The target is a YgiT-type zinc finger protein from a Planctomycetota bacterium.

Target sequence, possibly one domain of the protein: MQNVAQGPTNHICPVCAGNVDEFVPPVIVVKQEETGDTILRVGTCCPRCASEVASKPMLYADAAEANRVAEGVTGF

Starting nanobody, numbered sequentially along the chain: QVQLQESGGGLVQAGGSLRLSCAASRSSISNYAMNWYRQPPGMQRELVATINDNDYTYYADSVKGRFTISRDRARNTVYLQMNSLKPEDTGVYYCNARRYDFYSGELLDYWGQGTQVTVSS

This is the structural model for those sequences.
Amino acid sequence: MQNVAQGPTNHICPVCAGNVDEFVPPVIVVKQEETGDTILRVGTCCPRCASEVASKPMLYADAAEANRVAEGVTGF
Amino acid sequence: QVQLQESGGGLVQAGGSLRLSCAASRSSISNYAMNWYRQPPGMQRELVATINDNDYTYYADSVKGRFTISRDRARNTVYLQMNSLKPEDTGVYYCNARRYDFYSGELLDYWGQGTQVTVSS
């Protein structure tokens, strides 16, 4: 019940590799797996990176879970 | 615009150590996330390590415990200390600086030219 203000689970923005800003709302991504769903609160450095995650959540989900920048992203 | 130059690569026997340097010029890297990638022979470039603008670090599973990324802001330089080297660590190592530019709205992404690391058995 106190979980609605919970911060992101990662520290490295999966889009830009920069520091996650706690005041940018995390993007909620559901990873659907055969063993069950994993809910990620994906933190980003800025609203632009948050929009990028929201537009392509599966591209960034594994990187966010691993606390790394996504590979293969060139400019956006 | 940031210019990056890697150095410190070379030939080393398995079990040895190397320290790679990535010297930046034309702009400070203090606000950049700094990454090391490597490209093994005949393979795609892969992320090895990150130190972001708030000094959070990431390491690929294959290098954890053996490699250490660090930043010297006064020298505008990032390092990769590589210990207990294995033949599978062979490849061209690239330094990368990345930052979201608030004013332009673009992801800034700069690369060095790479330094060769060869680990023989």
């Amino acid at each position: 019940m106190q979980n609605v203000a919970q911060g992101p689970t990662n520290h490295i923005c999966p889009v830009c590799a920069g520091n996650v800003d706690e005041f940018v709302p995390p993007v909620i991504v559901v990873k659907q797996e055969e063993t069950g769903d994993t809910i990620l609160r994906v933190g980003t450095c800025c609203p632009r990176c948050a929009s990028e995650v929201a537009s392509k959540p599966m591209l960034y989900a594994d990187a966010a879970e691993a606390n790394r920048v996504a590979e293969g992203v060139t400019g956006f | 615009q940031v210019q990056l130059q890697e150095s410190g690569g070379g030939l080393v026997q398995a079990g040895g150590s190397l320290r790679l340097s990535c010297a930046a010029s034309r702009s400070s890297i203090s606000n950049y996330a700094m990454n090391w990638y490597r490209q093994p022979p005949g393979m795609q470039r892969e992320l090895v390590a990150t130190i972001n603008d708030n000094d959070y670090t990431y390491y690929a599973d294959s290098v954890k415990g053996r490699f250490t990324i660090s930043r010297d802001r006064a020298r505008n330089t990032v390092y990769l200390q590589m210990n207990s080297l294995k033949p599978e660590d062979t490849g061209v190592y690239y330094c990368n600086a990345r930052r979201y530019d608030f004013y332009s709205g673009e992801l800034l992404d700069y690369w060095g030219q790479g330094t060769q690391v060869t680990v023989s058995s």

All structures and binding outcomes here are computer predictions, not measurements.

Q: What does D53S/G105I do to the starting nanobody? Asp53 in CDR2 hydrogen-bonds to the backbone of the target's Asn19, while Gly105 in CDR3 just grazes the target's Arg48.

A: The variant comes out far behind in the prediction, with no reliable placement on the target. Serine may be too short for the hydrogen bond, or isoleucine may crowd a loop that had only glycine there.

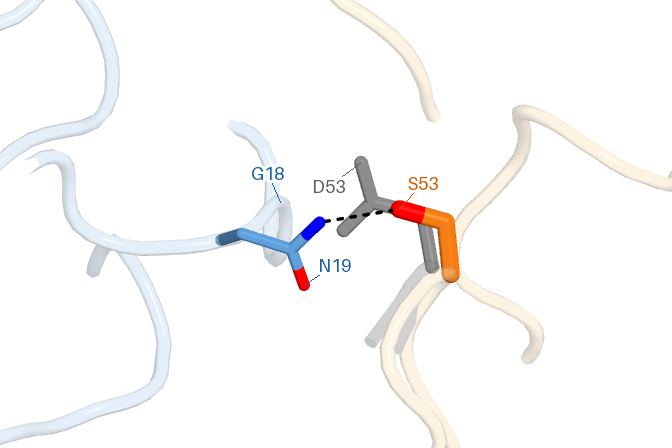
D53S beside the target's Gly18 and Asn19, with the old side chain gray, the new one orange and target residues blue. Each close-up shows one of several predicted models, with close polar atoms joined by dashes; the description keeps to bonds found in a majority of the models.

Q: How about D53N alone, replacing that same partner of the target's Asn19 backbone with its neutral counterpart?

A: It comes out behind in the prediction, and its pose is uncertain. The two side chains are nearly the same shape, so aspartate's charge, or its greater strength as a hydrogen-bond acceptor, probably matters. The parent stays as it is.

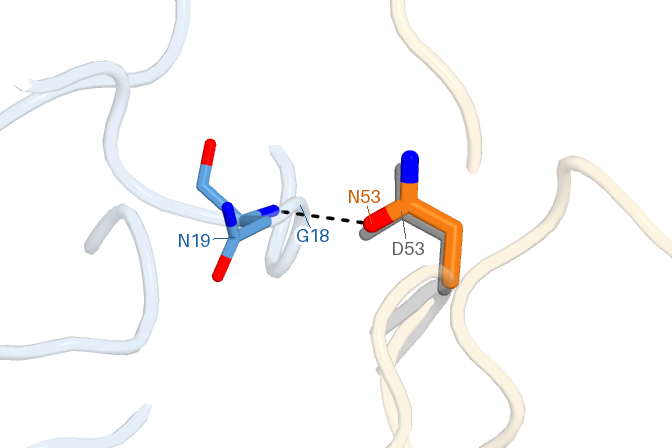
D53N with the target's Gly18 and Asn19.

Q: What happens with Y56N/L107F? Tyr56 in CDR2 lies against the target's His11 and Ile12 and hydrogen-bonds to the histidine. Leu107 in CDR3 rests on the target's Cys16 and Phe76.

A: The prediction puts this pair far behind, without a dependable pose. One swap removes a ring and the other adds one, and this variant alone cannot say which does the damage.

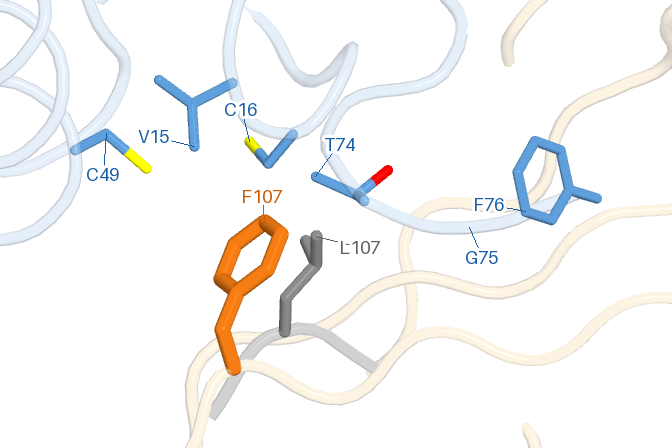
L107F among the target's Val15, Cys16, Gly75 and Phe76.

Q: Ala33 in CDR1 sits against the target's Ala17. What does A33Y make of that contact?

A: The variant lands far behind the parent in the prediction and finds no convincing fit. Contact between alanines suggests that the chains pass close together here, probably too close for a tyrosine ring.

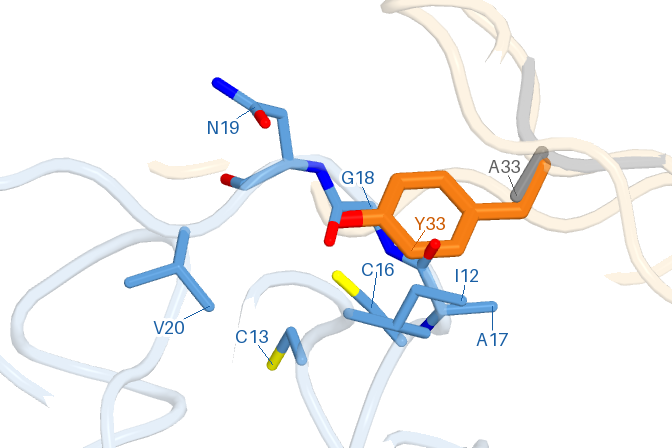
A33Y laid onto the parent's pose, near the target's Cys16, Ala17 and Gly18.

Q: How does N52Y/L107I fare? Asn52 in CDR2 touches the target's Gly18, and Leu107 contacts the target's Cys16 and Phe76.

A: It comes out far behind in the prediction, with no clear binding mode. Tyrosine may be too bulky beside the target's glycine, and isoleucine branches closer to the backbone than leucine does. Either could spoil the fit.

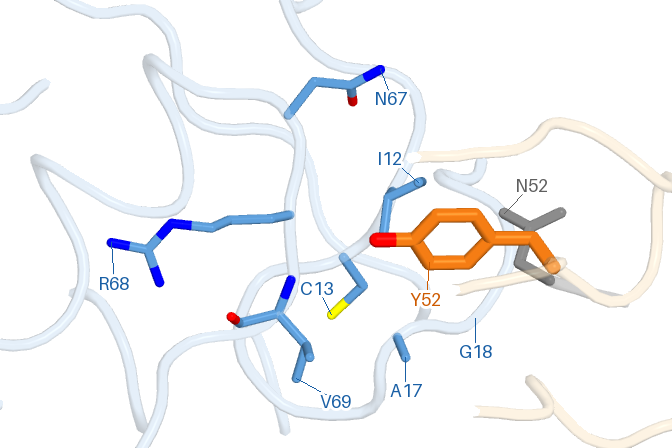
N52Y laid onto the parent's pose, near the target's Ala17, Gly18 and Arg68.

Q: What about L107S, which puts a small polar residue where leucine meets the target's Cys16 and Phe76?

A: This one finishes behind in the prediction, and the model is unsure where it sits. Serine offers little nonpolar surface to a sulfur and an aromatic ring, so the leucine is probably supplying useful hydrophobic contact.

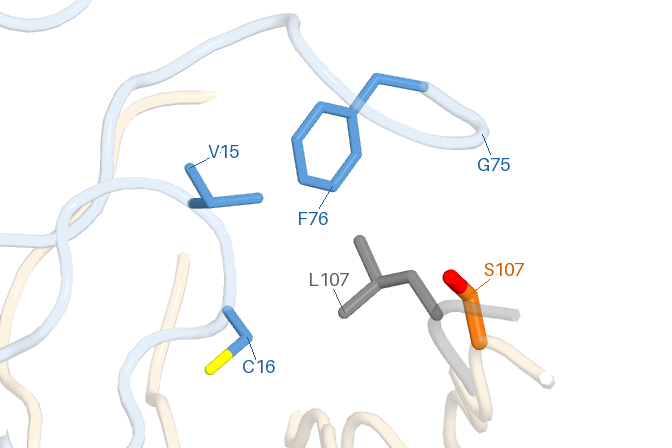
L107S with the target's Val15, Cys16, Gly75 and Phe76.

Q: What does Y56N do by itself, replacing the ring that meets the target's His11 and Ile12?

A: In the prediction it falls far behind, with no trustworthy pose. This swap is therefore enough to explain the Y56N/L107F result, leaving the effect of Phe107 unknown. Asparagine can form hydrogen bonds, but it likely covers too little of the target's surface.

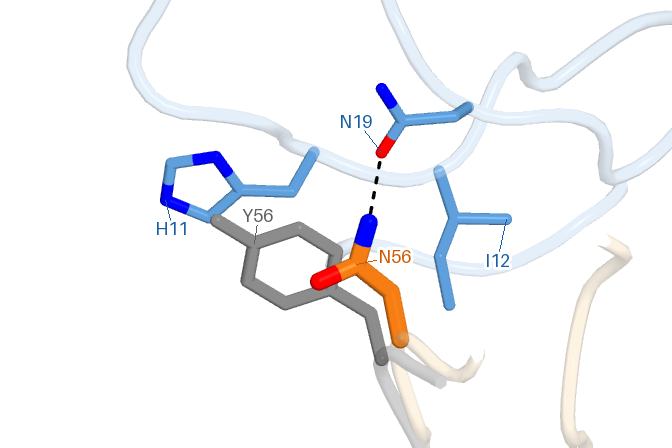
Y56N beside the target's His11, Ile12 and Asn19.

Q: And Y56R/Y100F? Tyr56 contacts the target's His11 and Ile12, while Tyr100 in CDR3 leans on the target's Cys46 and Arg48.

A: The parent holds, as the variant comes out behind in the prediction and cannot be placed with confidence. A flexible, charged arginine may be a poor substitute for the ring at 56, though the hydroxyl lost at 100 is not tested separately.

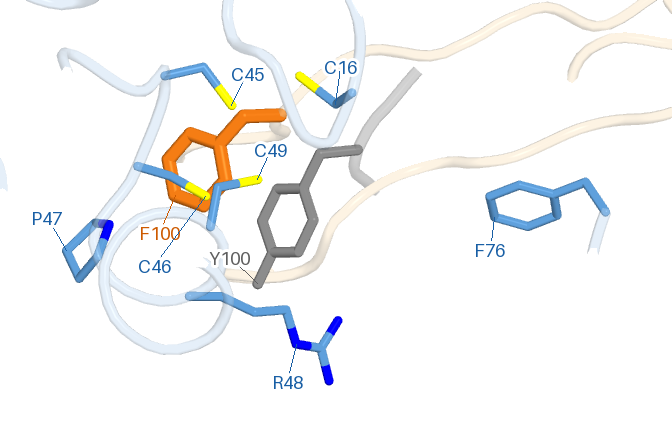
Y100F among the target's Cys46, Arg48, Cys49 and Phe76.

Q: How does A33L/L107Y turn out? It enlarges both Ala33, next to the target's Ala17, and Leu107, next to the target's Cys16 and Phe76.

A: It trails far behind in the prediction, and no firm pose emerges. Crowding at 33 would agree with the A33Y result, but the tyrosine at 107 could also contribute.

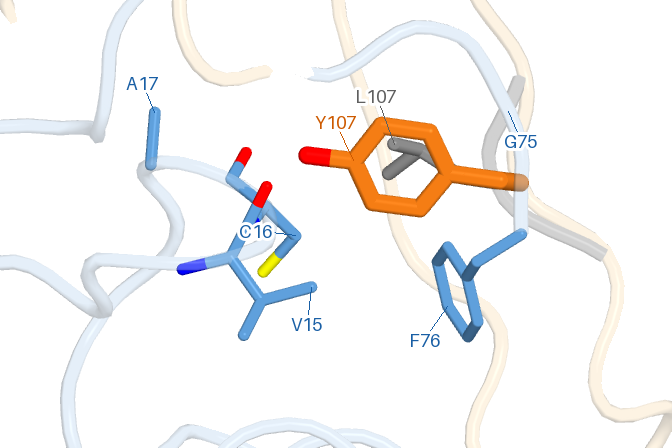
L107Y laid onto the parent's pose, near the target's Cys16, Gly75 and Phe76.

Q: What comes of Y56W/D109N? Tyr56 touches the target's Ile12 and hydrogen-bonds to its His11, whereas Asp109 in CDR3 has no lasting contact with the target.

A: This variant comes out far ahead in the prediction and becomes the parent. Trp56 lies against His11 and Ile12 without the hydrogen bond, and Asn109 brushes the target's Val73 and Thr74. Elsewhere, the nanobody's Asn52 gains a hydrogen bond to the target's Ala17 backbone, and its Arg98 and Leu107 reach the target's Val69 and Gly75, respectively. Framework residue Leu47 stops resting on the target's Glu71.

The broader ring may cover His11 and Ile12 better, and removing the charge at 109 may let the target's tail settle closer. Neither swap can be credited alone.

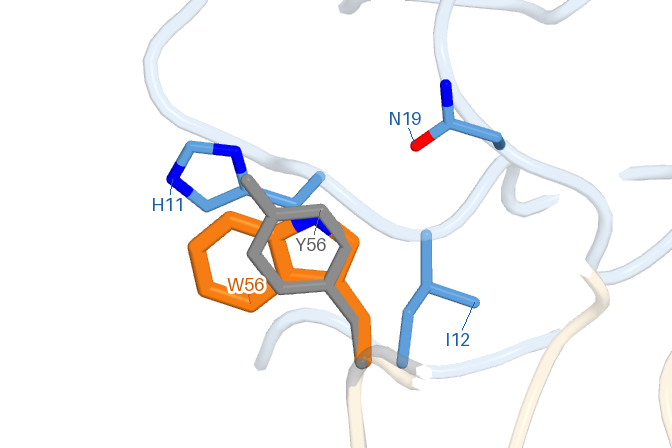
Y56W with the target's His11, Ile12 and Asn19.

Q: In this parent, Tyr100 touches the target's Cys46, Arg48, Cys49 and Phe76. What is the effect of Y100E?

A: The variant comes out behind in the prediction. Glu100 stays against Cys46 and Arg48 and forms a salt bridge with the arginine, but loses Cys49 and Phe76. The nanobody's Gly105 gains a backbone hydrogen bond to Arg48, while its Leu107 leaves the target's Gly75. The new polar contacts apparently do not repay the cost of putting a charge into a largely nonpolar patch.

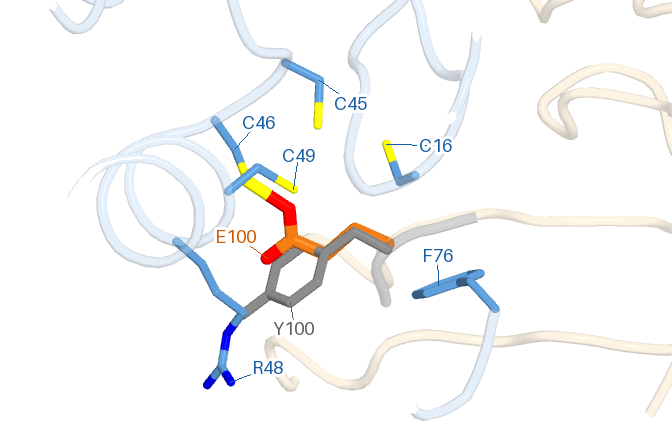
Y100E among the target's Cys46, Arg48, Cys49 and Phe76.

Q: Asn52 now hydrogen-bonds to the backbone of the target's Ala17 as well as touching its Gly18. How does N52S compare?

A: It drops far behind in the prediction, leaving the pose in doubt. Serine is polar too, but it probably lacks the reach and geometry that let asparagine's amide meet this stretch of backbone.

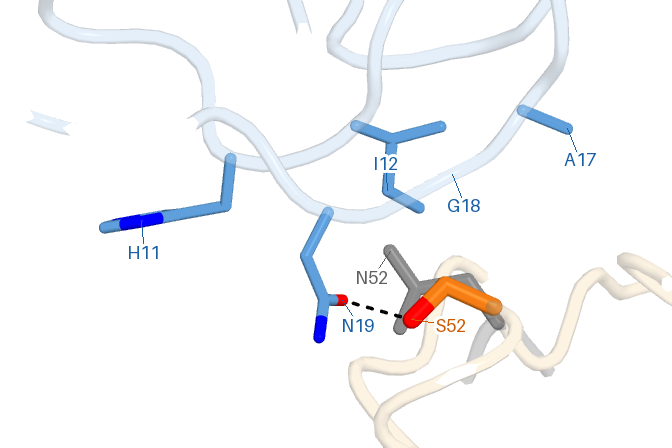
N52S beside the target's Ala17, Gly18 and Asn19.

Q: What about W56E/R98M? Trp56 covers the target's His11 and Ile12, and Arg98 in CDR3 runs along the target's Cys16 and Val69.

A: The pair ends up far behind in the prediction. Glu56 keeps His11 but loses Ile12, while Met98 keeps the arginine's contacts and adds the target's Thr74. The nanobody's Asn52 and Asn54 lose their hydrogen bonds to the target's Ala17 and Asn19, and the target's Phe76 trades the nanobody's Tyr100 for its Arg45 and Trp111. Losing the ring at 56 is a plausible cause, given Y56N, but Met98 may share the blame.

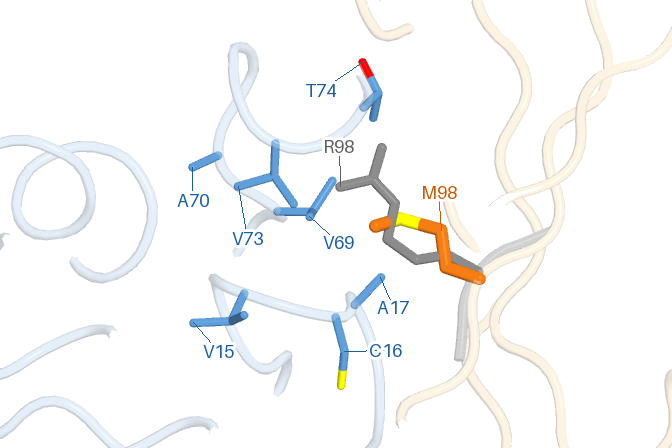
R98M among the target's Cys16, Val69, Val73 and Thr74.

Q: Asn109 makes only glancing contact with the target's Val73 and Thr74. What does N109F do?

A: The prediction leaves it far behind the parent. Phe109 does rest on Thr74, but the nanobody's Leu107 loses the target's Gly75 and Phe76, and its Tyr100 loses Phe76 too. That target residue meets the nanobody's Arg45 and Trp111 instead. The added ring seems to push the target's tail out of its seat on CDR3.

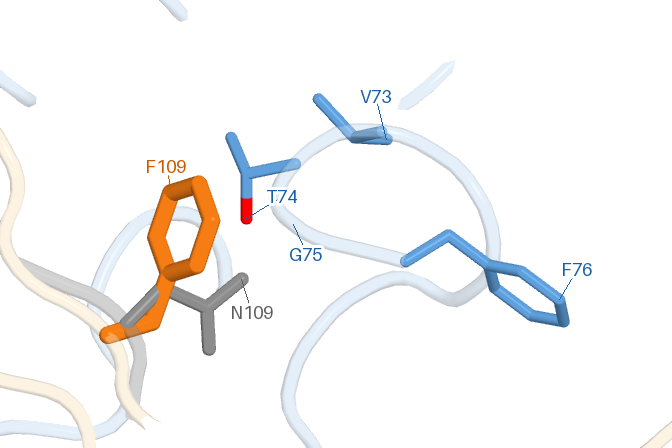
N109F with the target's Val73, Thr74, Gly75 and Phe76.

Q: How does N52Y/R98V do? It replaces Asn52, which meets the target's Ala17 and Gly18, and Arg98, which meets the target's Cys16 and Val69.

A: It comes out far behind in the prediction, with no credible pose. Every variant that replaces Asn52 has fared poorly, which suggests a close fit for the amide, although valine's short reach at 98 could matter as well.

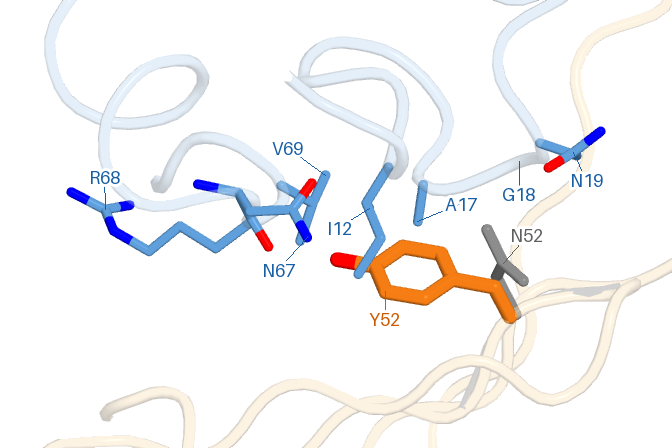
N52Y laid onto the parent's pose, near the target's Ala17, Gly18 and Asn19.

Q: Gly105 now lightly touches the target's Phe76. What happens with G105D?

A: The variant moves ahead in the prediction and takes over as the parent. Asp105 forms a salt bridge with the target's Arg48, the likely source of the gain. Unlike Glu100, it reaches that arginine without sacrificing a side chain that covers nonpolar surface.

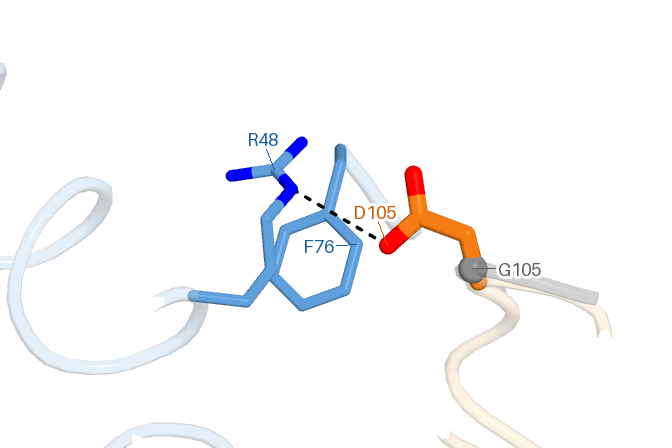
G105D with the target's Arg48 and Phe76.

Q: What does N31D/Y100L bring? Asn31 in CDR1 has no consistent target contact, and Tyr100 now touches the target's Cys16, Cys46, Arg48, Cys49 and Phe76.

A: It comes out ahead in the prediction, so both swaps carry forward. Asp31 makes no steady contact either, and Leu100 keeps all the tyrosine's partners. The nanobody's Leu107 gains a backbone-to-backbone hydrogen bond with Phe76, and its Asn109 bonds to the target's Thr74 backbone. Its Asp105 stays against Arg48 but loses the salt bridge. The compact leucine may let the target's tail sit better, though a longer-range effect of Asp31 cannot be excluded.

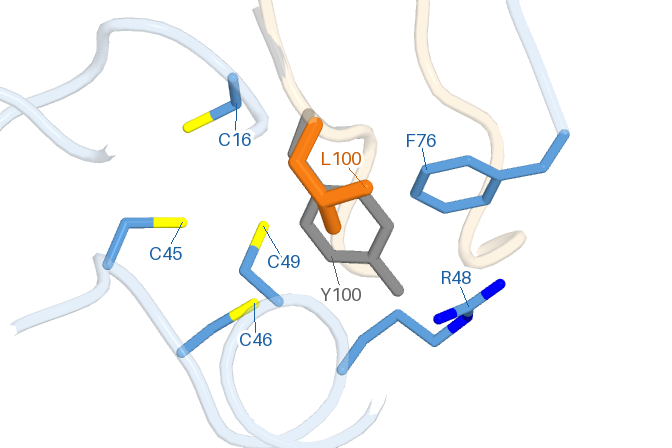
Y100L among the target's Cys16, Cys46, Arg48, Cys49 and Phe76.

Q: And W56N/D105A, where Trp56 lies on the target's His11 and Ile12, and Asp105 on its Arg48?

A: This variant falls far behind in the prediction and has no reliable pose. Asparagine at 56 was already costly by itself in the starting design, so the missing ring is a likely cause. The share due to Ala105 is unknown.

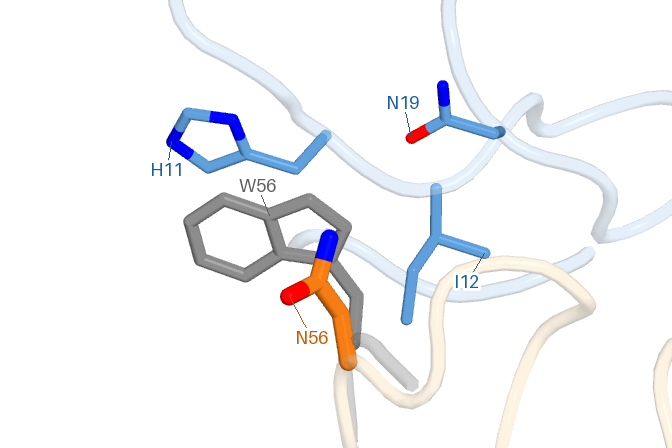
W56N laid onto the parent's pose, near the target's His11, Ile12 and Asn19.

The best design overall carries N31D/Y56W/Y100L/G105D/D109N. It comes out far ahead of the start in the prediction, with a confidently modelled interface.

Final nanobody: QVQLQESGGGLVQAGGSLRLSCAASRSSISDYAMNWYRQPPGMQRELVATINDNDWTYYADSVKGRFTISRDRARNTVYLQMNSLKPEDTGVYYCNARRLDFYSDELLNYWGQGTQVTVSS

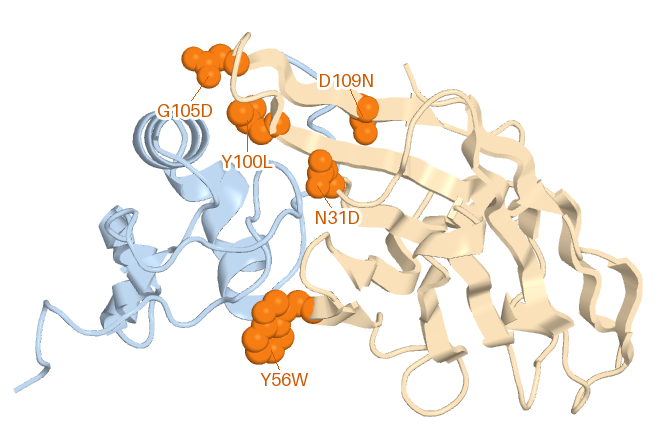
The whole final complex, with the target pale blue, the nanobody pale orange and the side chains that differ from the start as orange spheres.

Along the target's stretch from His11 to Asn19, the predictions favor a large aromatic at nanobody position 56, ideally tryptophan among those tried, and a small alanine at 33. They also favor keeping Asn52 and Asp53, which hydrogen-bond to the target's backbone, with Asn54 alongside bonding to Asn19.

Around the target's Cys16, Cys46, Cys49 and Phe76, they favor nonpolar side chains from CDR3, with leucines at 100 and 107 in the best design. An acid near the target's Arg48 suits position 105, even though its salt bridge does not persist. The target's tail appears to suit a modest, neutral asparagine at 109. The nanobody's Arg98 also looks worth keeping, since it ends up hydrogen-bonded to the backbone of the target's Val15 and Val73, though it is never swapped alone.

The predictions argue against bulk at 33, a phenylalanine at 109, losing the ring at 56, and even modest changes at 52 or 53. They also disfavor serine at 107 and glutamate at 100, where nonpolar contact appears to be worth more than a new polar partner.